# Redesigning a minibinder against a Rhodanobacteraceae lysozyme inhibitor domain protein

An arginine stands out in one loop of our target, a C-type lysozyme inhibitor domain-containing protein from Rhodanobacteraceae. Its long, charged side chain is followed by a run of short residues: serine, alanine, aspartate and glycine. Other loops and several strand residues, some of them aromatic, complete the site.

Target sequence: MKPPRTLLIIPALLLAGCQTPAPGVTAKTFSYRCDDGRSVQASYPDADTAVLTLAGHAHRLHIARSADGARYVGDTWQWWTKGMHDASLAPLKPGETYASAPGVACHAP

Starting minibinder, 91 residues: SREAVRRLWRRLAELARERFGYNYEFPPPDPDPNFGFFQELDRIFREALSGKITVEEMRERIEELRAEAENVSDPEQRAAKLALLDELLAQ

Co-folded model of the target and the binder:
Amino acid sequence: MKPPRTLLIIPALLLAGCQTPAPGVTAKTFSYRCDDGRSVQASYPDADTAVLTLAGHAHRLHIARSADGARYVGDTWQWWTKGMHDASLAPLKPGETYASAPGVACHAP
Amino acid sequence: SREAVRRLWRRLAELARERFGYNYEFPPPDPDPNFGFFQELDRIFREALSGKITVEEMRERIEELRAEAENVSDPEQRAAKLALLDELLAQ
């Protein structure tokens, strides 16, 4: 069934769709170089989320408890920003929500 | 009580603004060195006010955050965060 109200919803859906894929409005990308030589690009599409790109693969991480900076945790990576230009990238062992491995320092200009 | 939790949450927002320049309504751009700290406190109060956690669990989580804050490397930031948390726990 295609009610006439669907046309009105289409404009609203287009606004929602545009907002969803509109990275220039909602997410700036930060480029980091890590002490182990890898590059990390990070974006923060909302208050609870970081999206990291490592070697062309995107990882969605979620904010977790920290007394300092912002600590983001996903399936395989912990990303911990401290200050405006500094972050730590650490691998997560299976089942970890707090990295036991030491992180590598990463810096953005 | 819920009124006590709301009153303490307003006090938190005042302290954040006055002592850290942190505004919950318009948070600074990421990454901010205080973002995780204030987001965790906001989450704790939100859950306590909604009834998802008890006041006792709220205090436990604030105490856990305080234990982490003992390890903040910048002494001025450490002192300010510990003082804020101690004020919240004194209620």
């Amino acid at each position: 069934m295609k009610p006439p109200r669907t046309l009105l919803i289409i404009p609203a859906l287009l606004l929602a769709g545009c907002q969803t894929p509109a990275p220039g409005v909602t997410a700036k990308t930060f480029s980091y170089r890590c002490d182990d030589g890898r590059s990390v690009q990070a974006s923060y599409p909302d208050a609870d989320t970081a999206v990291l790109t490592l070697a062309g693969h995107a990882h969605r991480l979620h904010i977790a408890r920290s007394a300092d900076g912002a600590r983001y945790v996903g399936d395989t990576w912990q990303w911990w920003t401290k200050g405006m230009h500094d972050a730590s990238l650490a691998p997560l062992k299976p089942g970890e929500t707090y990295a036991s491995a030491p992180g590598v320092a990463c810096h953005a200009p | 009580s819920r009124e006590a939790v709301r009153r303490l949450w307003r006090r938190l927002a005042e302290l954040a603004r006055e002592r850290f320049g942190y505004n919950y309504e318009f948070p600074p751009p990421d990454p901010d060195p205080n973002f995780g700290f204030f987001q965790e406190l906001d989450r704790i109060f939100r859950e306590a006010l909604s009834g998802k956690i008890t006041v006792e669990e709220m205090r436990e989580r604030i105490e856990e955050l305080r234990a982490e804050a003992e390890n903040v490397s910048d002494p001025e930031q450490r002192a300010a965060k510990l003082a804020l948390l101690d004020e919240l726990l004194a209620q």

All structures and binding outcomes here are computational estimates, and none has been measured. Each mutant is made from the current lead, meaning the best design so far, and is compared with it. We begin from a design that cannot be placed on the target with confidence.

## Mutant 1: F37D

Binder Phe37, in helix 2, becomes aspartate, exchanging an aromatic ring for a short acid. Without a reliable starting pose, we cannot say what the ring touches.

The substitution is predicted to impair binding, so the starting design stays. The mutant's placement is also uncertain, leaving no contacts to explain the result.

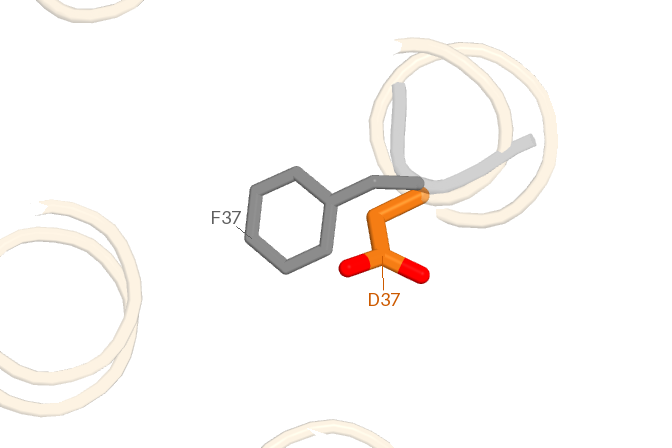
F37D with the old binder laid onto the new pose, the old side chain gray and the new one orange; target residues, blue in the close-ups, are too distant to be drawn here. Each close-up shows one of several predicted models, with close polar atoms joined by dashes; the discussion ignores those that don't recur across predictions.

## Mutant 2: Q39M+K81E

Binder Gln39 in helix 2 becomes a nonpolar methionine, while Lys81 in helix 4 becomes glutamate, reversing its charge. Neither original residue has contacts we can trust.

The pair is predicted to be harmful and is dropped. There is still no dependable pose, and the effects of the two substitutions cannot be separated.

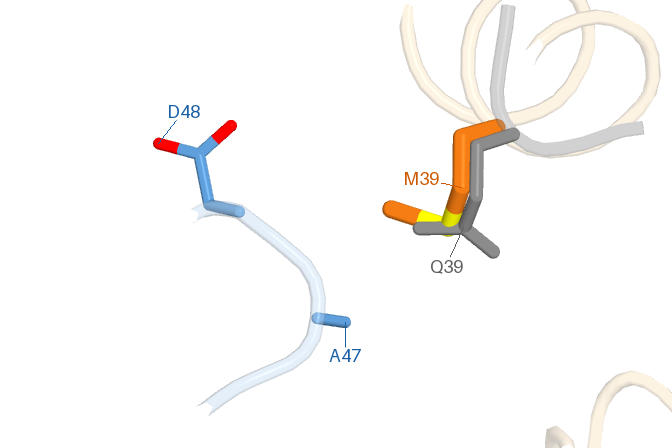
Q39M, shown with target Ala47 and Asp48.

## Mutant 3: F35H

Binder Phe35 in helix 2, likewise without assignable contacts, becomes histidine, a smaller ring that can form hydrogen bonds.

This is predicted to improve binding greatly, and the mutant becomes the current lead. The complex now has a well-defined pose, in which binder His35 lies against target Ala47 and Ala70 and hydrogen-bonds to the Ala47 backbone. Histidine plausibly fits a space too tight for phenylalanine, though this comparison alone cannot separate size from polarity.

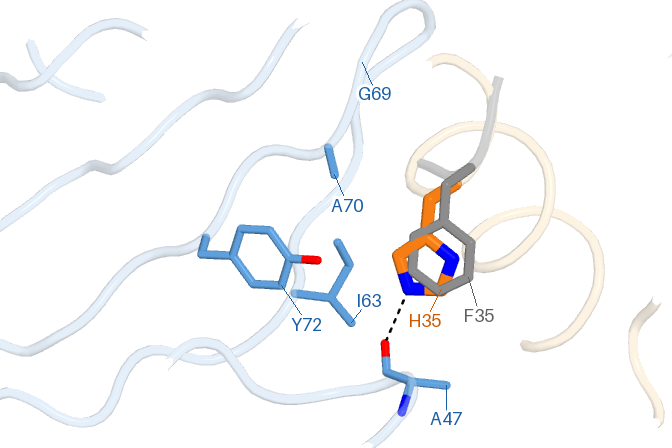
F35H among target Ala47, Ile63, Gly69, Ala70 and Tyr72.

## Mutant 4: P31F

Binder Pro31, in the loop before helix 2, rests against target Phe30, Tyr44 and Thr81. Here it becomes phenylalanine.

Binding is predicted to be severely impaired, and proline stays. The new ring still meets target Phe30 and Tyr44, but trades Thr81 for Gly83 and Met84, while binder Asp30 loses its contact with target Phe30. An aromatic patch need not welcome another aromatic ring: proline's compact shape and restricted backbone probably help seat this loop.

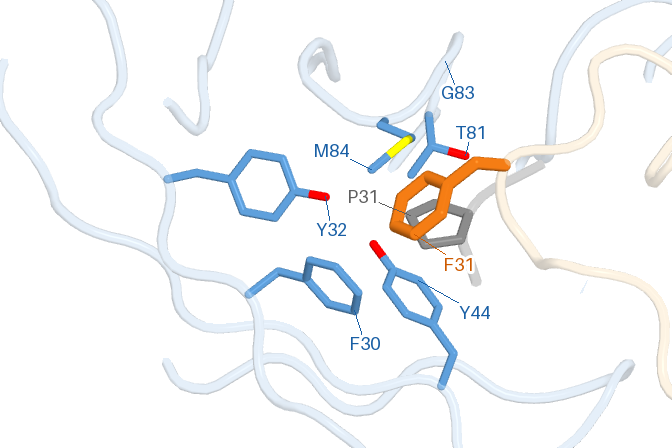
P31F with target Phe30, Tyr32, Tyr44, Thr81, Gly83 and Met84.

## Mutant 5: H35Y+V72W

Binder His35, which touches target Ala47 and Ala70 and bonds to the Ala47 backbone, becomes tyrosine. Binder Val72, a loop residue lying against target Ala67 and Asp68, becomes tryptophan.

Together they are predicted to be very harmful, and neither is kept. The binder no longer has a reliable placement. Both substitutions add bulk against small target residues, so crowding is a reasonable guess, but either could be responsible.

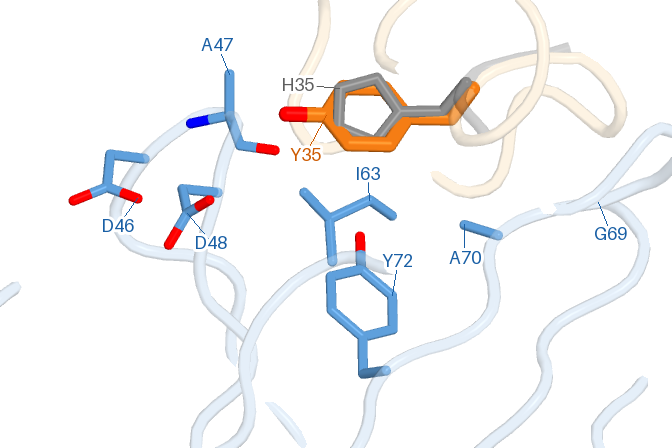
H35Y laid onto the earlier design's pose, with target Asp46, Ala47, Asp48, Ile63, Gly69, Ala70 and Tyr72.

## Mutant 6: D30P+F37P

Two binder residues become proline. Asp30, in the loop, contacts target Phe30 and Met84. Phe37, in helix 2, leans on target Ala67 and shares a main-chain hydrogen bond with target Ser66.

The combination is predicted to impair binding sharply and is discarded. No trustworthy pose remains. Proline lacks an amide hydrogen, so at position 37 it could remove the bond to the target or distort the helix. At position 30 it could also force the loop into an unsuitable shape.

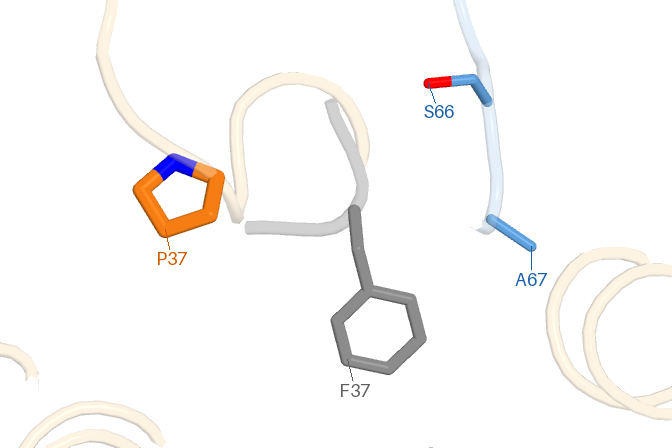
F37P laid onto the earlier design's pose, beside target Ser66 and Ala67.

## Mutant 7: P29K

Binder Pro29, a loop residue that only grazes target Tyr44, becomes lysine.

The substitution is predicted to be helpful and joins F35H in the current lead. Lys29 lies against target Pro45, and binder Pro31 gains a contact with target Met84. A longer side chain and a freer backbone may let the loop settle more closely. The positive charge may also suit nearby target Asp46 and Asp48, although no salt bridge from the lysine appears.

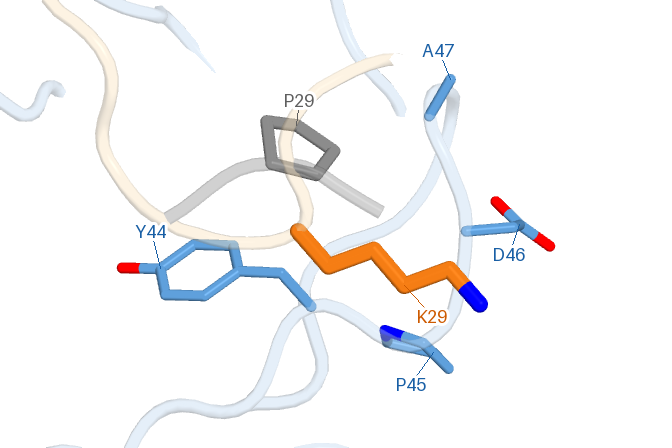
P29K alongside target Tyr44, Pro45, Asp46 and Ala47.

## Mutant 8: P31T+A69L

Binder Pro31, now touching target Phe30, Tyr44, Thr81 and Met84, becomes threonine. Binder Ala69 in helix 3, which just brushes target Ala67, becomes leucine.

This pair is predicted to be strongly harmful, so the current lead stands. Thr31 makes only glancing contact with target Gly83 and Met84, and Leu69 adds nothing at Ala67. The binder shifts, separating its Pro27, Leu65 and Val72 from target Ala47, Ala67 and Asp68, respectively. Given P31F, losing the proline is the likelier cause, though the leucine may contribute.

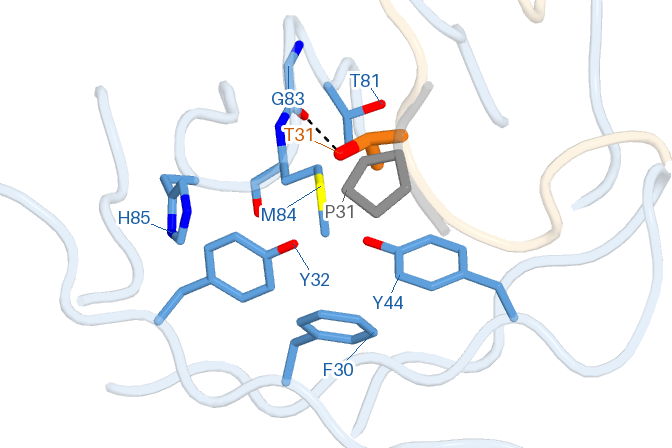
P31T with target Phe30, Tyr32, Tyr44, Thr81, Gly83, Met84 and His85.

## Mutant 9: H35L

In the current lead, binder His35 sits among target Ala47, Ile63 and Ala70, with its hydrogen bond to the Ala47 backbone. It becomes leucine, which is aliphatic and nonpolar.

The exchange is predicted to be harmless but brings no clear gain, so histidine is retained. Leu35 touches target Ile63 and Ala70 and gives up Ala47. Elsewhere, binder Lys29 gains target Asp46, and binder Pro31 loses target Phe30.

The hydrogen bond thus looks dispensable. Histidine and leucine both serve, whereas the designs with phenylalanine or tyrosine here lack a reliable pose, which suggests that size matters more than polarity.

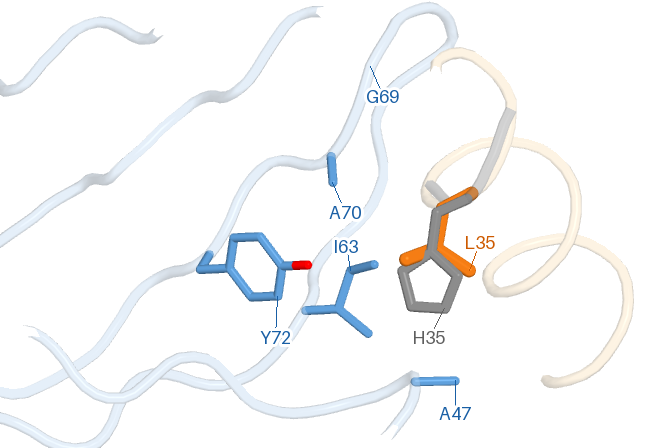
H35L among target Ala47, Ile63, Gly69, Ala70 and Tyr72.

## Mutant 10: E68F

Binder Glu68, in helix 3, lies along target Arg65 and forms a salt bridge with it. Phenylalanine takes its place.

The substitution is predicted to impair binding greatly and is not carried forward. Phe68 still touches the arginine, but the salt bridge is gone. Aromatic rings can pair well with arginine, yet here contact seems a poor replacement for an opposite charge.

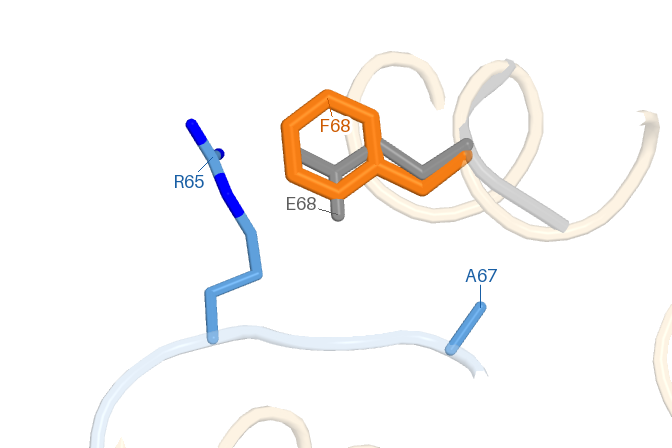
E68F with target Arg65 and Ala67, the old binder laid onto the new pose.

## Mutant 11: E64Q

Binder Glu64, one turn earlier in helix 3, also forms a salt bridge with target Arg65. It becomes glutamine, similar in shape but neutral.

This is predicted to be harmful, and glutamate stays. Gln64 remains against the arginine without forming an ion pair. Because so little else about the side chain changes, the result points fairly directly to the value of its charge.

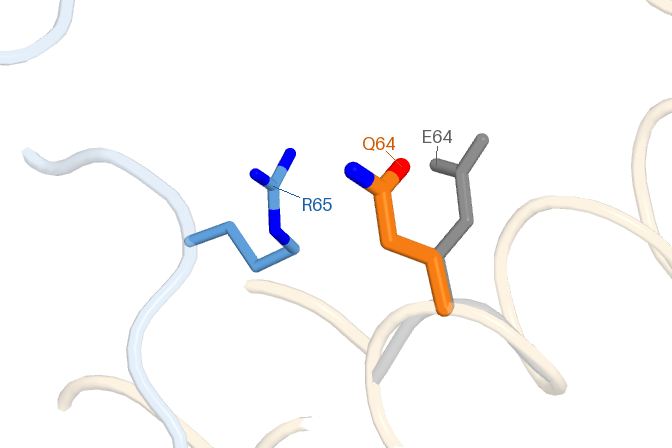
E64Q beside target Arg65, the old binder laid onto the new pose.

## Mutant 12: D32Y

Binder Asp32, in the loop, makes only marginal contact with target Gly69. It becomes tyrosine.

The tyrosine is predicted to be highly harmful and is set aside. It just skims target Gly69 and Ala70, while binder Glu68 even gains a hydrogen bond to the backbone of target Ala67. These contacts do not explain the loss. Aspartate may support the binder's own loop conformation, but that is conjecture.

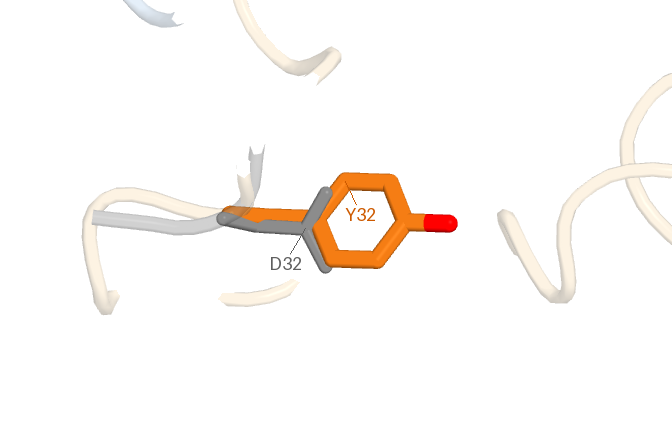
D32Y, with no target residue near enough to be drawn.

## Mutant 13: P33E+E68D

Binder Pro33, whose main chain hydrogen-bonds to that of target Gly69, becomes glutamate. Binder Glu68, the helix 3 partner of target Arg65, shortens to aspartate.

The two together are predicted to improve binding, and both enter the current lead. In the loop, Glu33 preserves the main-chain bond, while binder Asp68 keeps the salt bridge with less packing against the arginine. Binder Lys29 reaches target Asp46, binder Pro31 exchanges target Phe30 for Tyr72, and binder Arg43 forms a salt bridge with target Asp48. The benefit may come from this broader adjustment, and neither substitution can claim it alone.

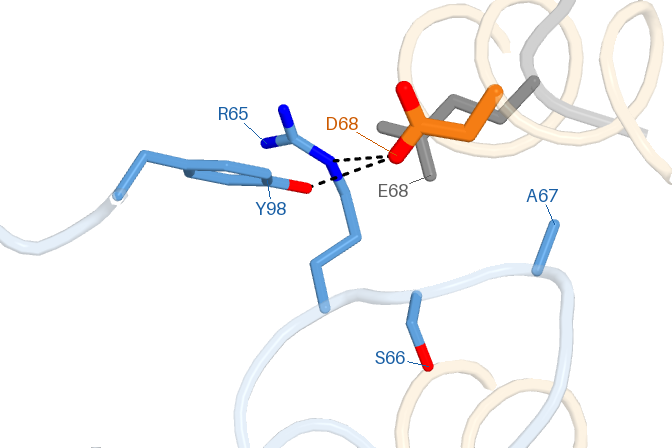
E68D with target Arg65, Ser66, Ala67 and Tyr98.

## Mutant 14: D30E

Binder Asp30, resting on target Phe30 and Met84, becomes glutamate, one methylene longer.

Predicted binding is essentially unchanged, and the current lead keeps aspartate. Glu30 touches the same target residues, so this loop position seems to accept either length. The bridge from binder Arg43 to target Asp48 disappears without evident cost, hinting that it contributes little.

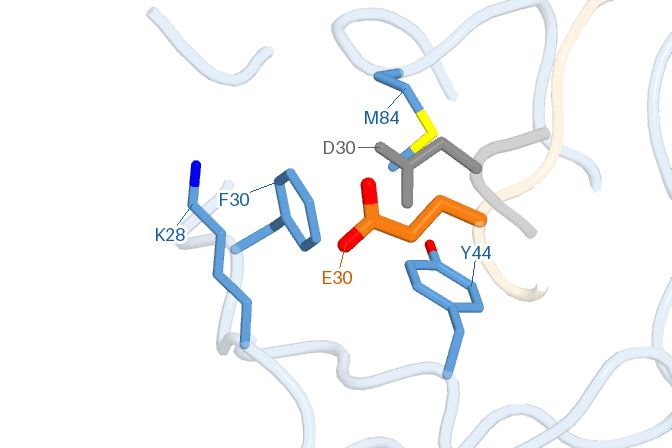
D30E near target Lys28, Phe30, Tyr44 and Met84.

## Mutant 15: D68Y+A69K

In helix 3, binder Asp68, paired with target Arg65, becomes tyrosine. Its neighbour Ala69, in faint contact with target Ala67, becomes lysine.

These substitutions are predicted to impair binding severely, and both are dropped. The binder can no longer be positioned with confidence. Removing an acid and adding a base near the arginine probably spoils the charge match, in keeping with E68F, although added bulk at either position could also matter.

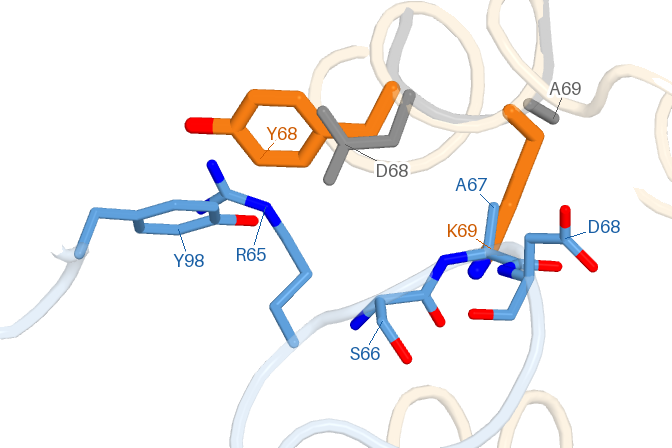
D68Y+A69K laid onto the earlier design's pose, with target Arg65, Ser66, Ala67, Asp68 and Tyr98.

## Mutant 16: Q39R

Binder Gln39, in helix 2, lies against target Ile63. It becomes arginine.

The substitution is predicted to be helpful and is kept. Arg39 holds the Ile63 contact, extends to target Ala47 and forms a salt bridge with target Asp48, replacing the one from binder Arg43. Binder Glu33 also gains contact with target Gly83. Arginine probably suits this spot because its aliphatic stem covers nonpolar surface while its tip reaches the acid.

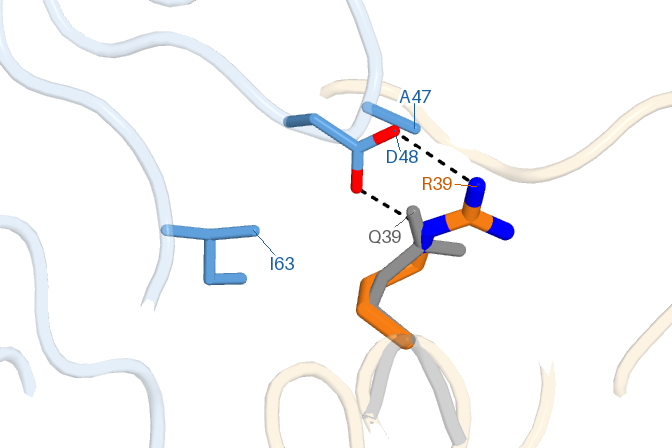
Q39R with target Ala47, Asp48 and Ile63.

## The final design: P29K+P33E+F35H+Q39R+E68D

Mutant 16 is the best design overall. It has a confidently modelled interface and is predicted to bind far better than the starting design.

Final sequence: SREAVRRLWRRLAELARERFGYNYEFPPKDPDENHGFFRELDRIFREALSGKITVEEMRERIEELRADAENVSDPEQRAAKLALLDELLAQ

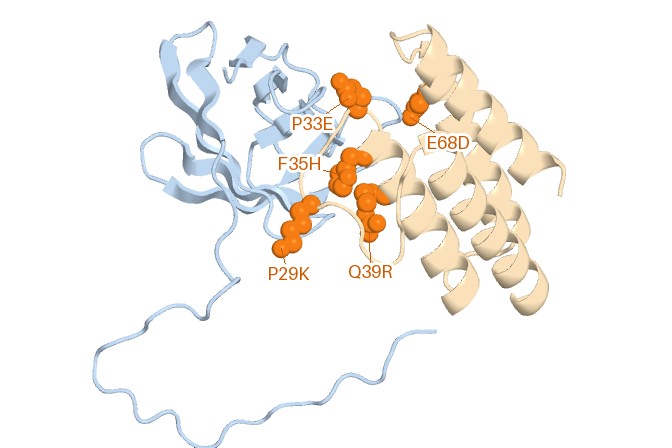
The whole final complex, with the target pale blue, the binder pale orange and the side chains that differ from the start as orange spheres.

## What this target wants from a binder

The predictions favor acids facing target Arg65: glutamate at binder position 64, and aspartate or glutamate at 68. Near the target's acidic loop they favor long basic side chains, with binder Arg39 pairing with target Asp48 and binder Lys29 lying against target Pro45 and Asp46.

They also favor compact packing. Binder position 35 takes a medium-sized residue, histidine or leucine, against target Ala70. Position 31 does best as proline, nestled among target Tyr44, Ala70, Tyr72, Thr81 and Met84. Beside it, either acid serves at position 30, and aspartate is much preferred to tyrosine at 32.

The target's run of short residues is held largely through its backbone. In the final model, the main chains of binder Glu33 and Gly36 bond to target Gly69, and that of binder Phe37 to target Ser66. Binder Lys81 bonds to the backbone of target Ala67, around which binder Phe37, Leu65 and Val72 gather, though the separate worth of these contacts is untested.

The predictions argue against removing the acids near target Arg65, replacing binder Pro31, or placing large aromatic rings at binder positions 31, 32, 35 and 68. Proline at 30 or 37 and larger residues at 69 or 72 are also suspect, with the caveat that each was tried only alongside another substitution.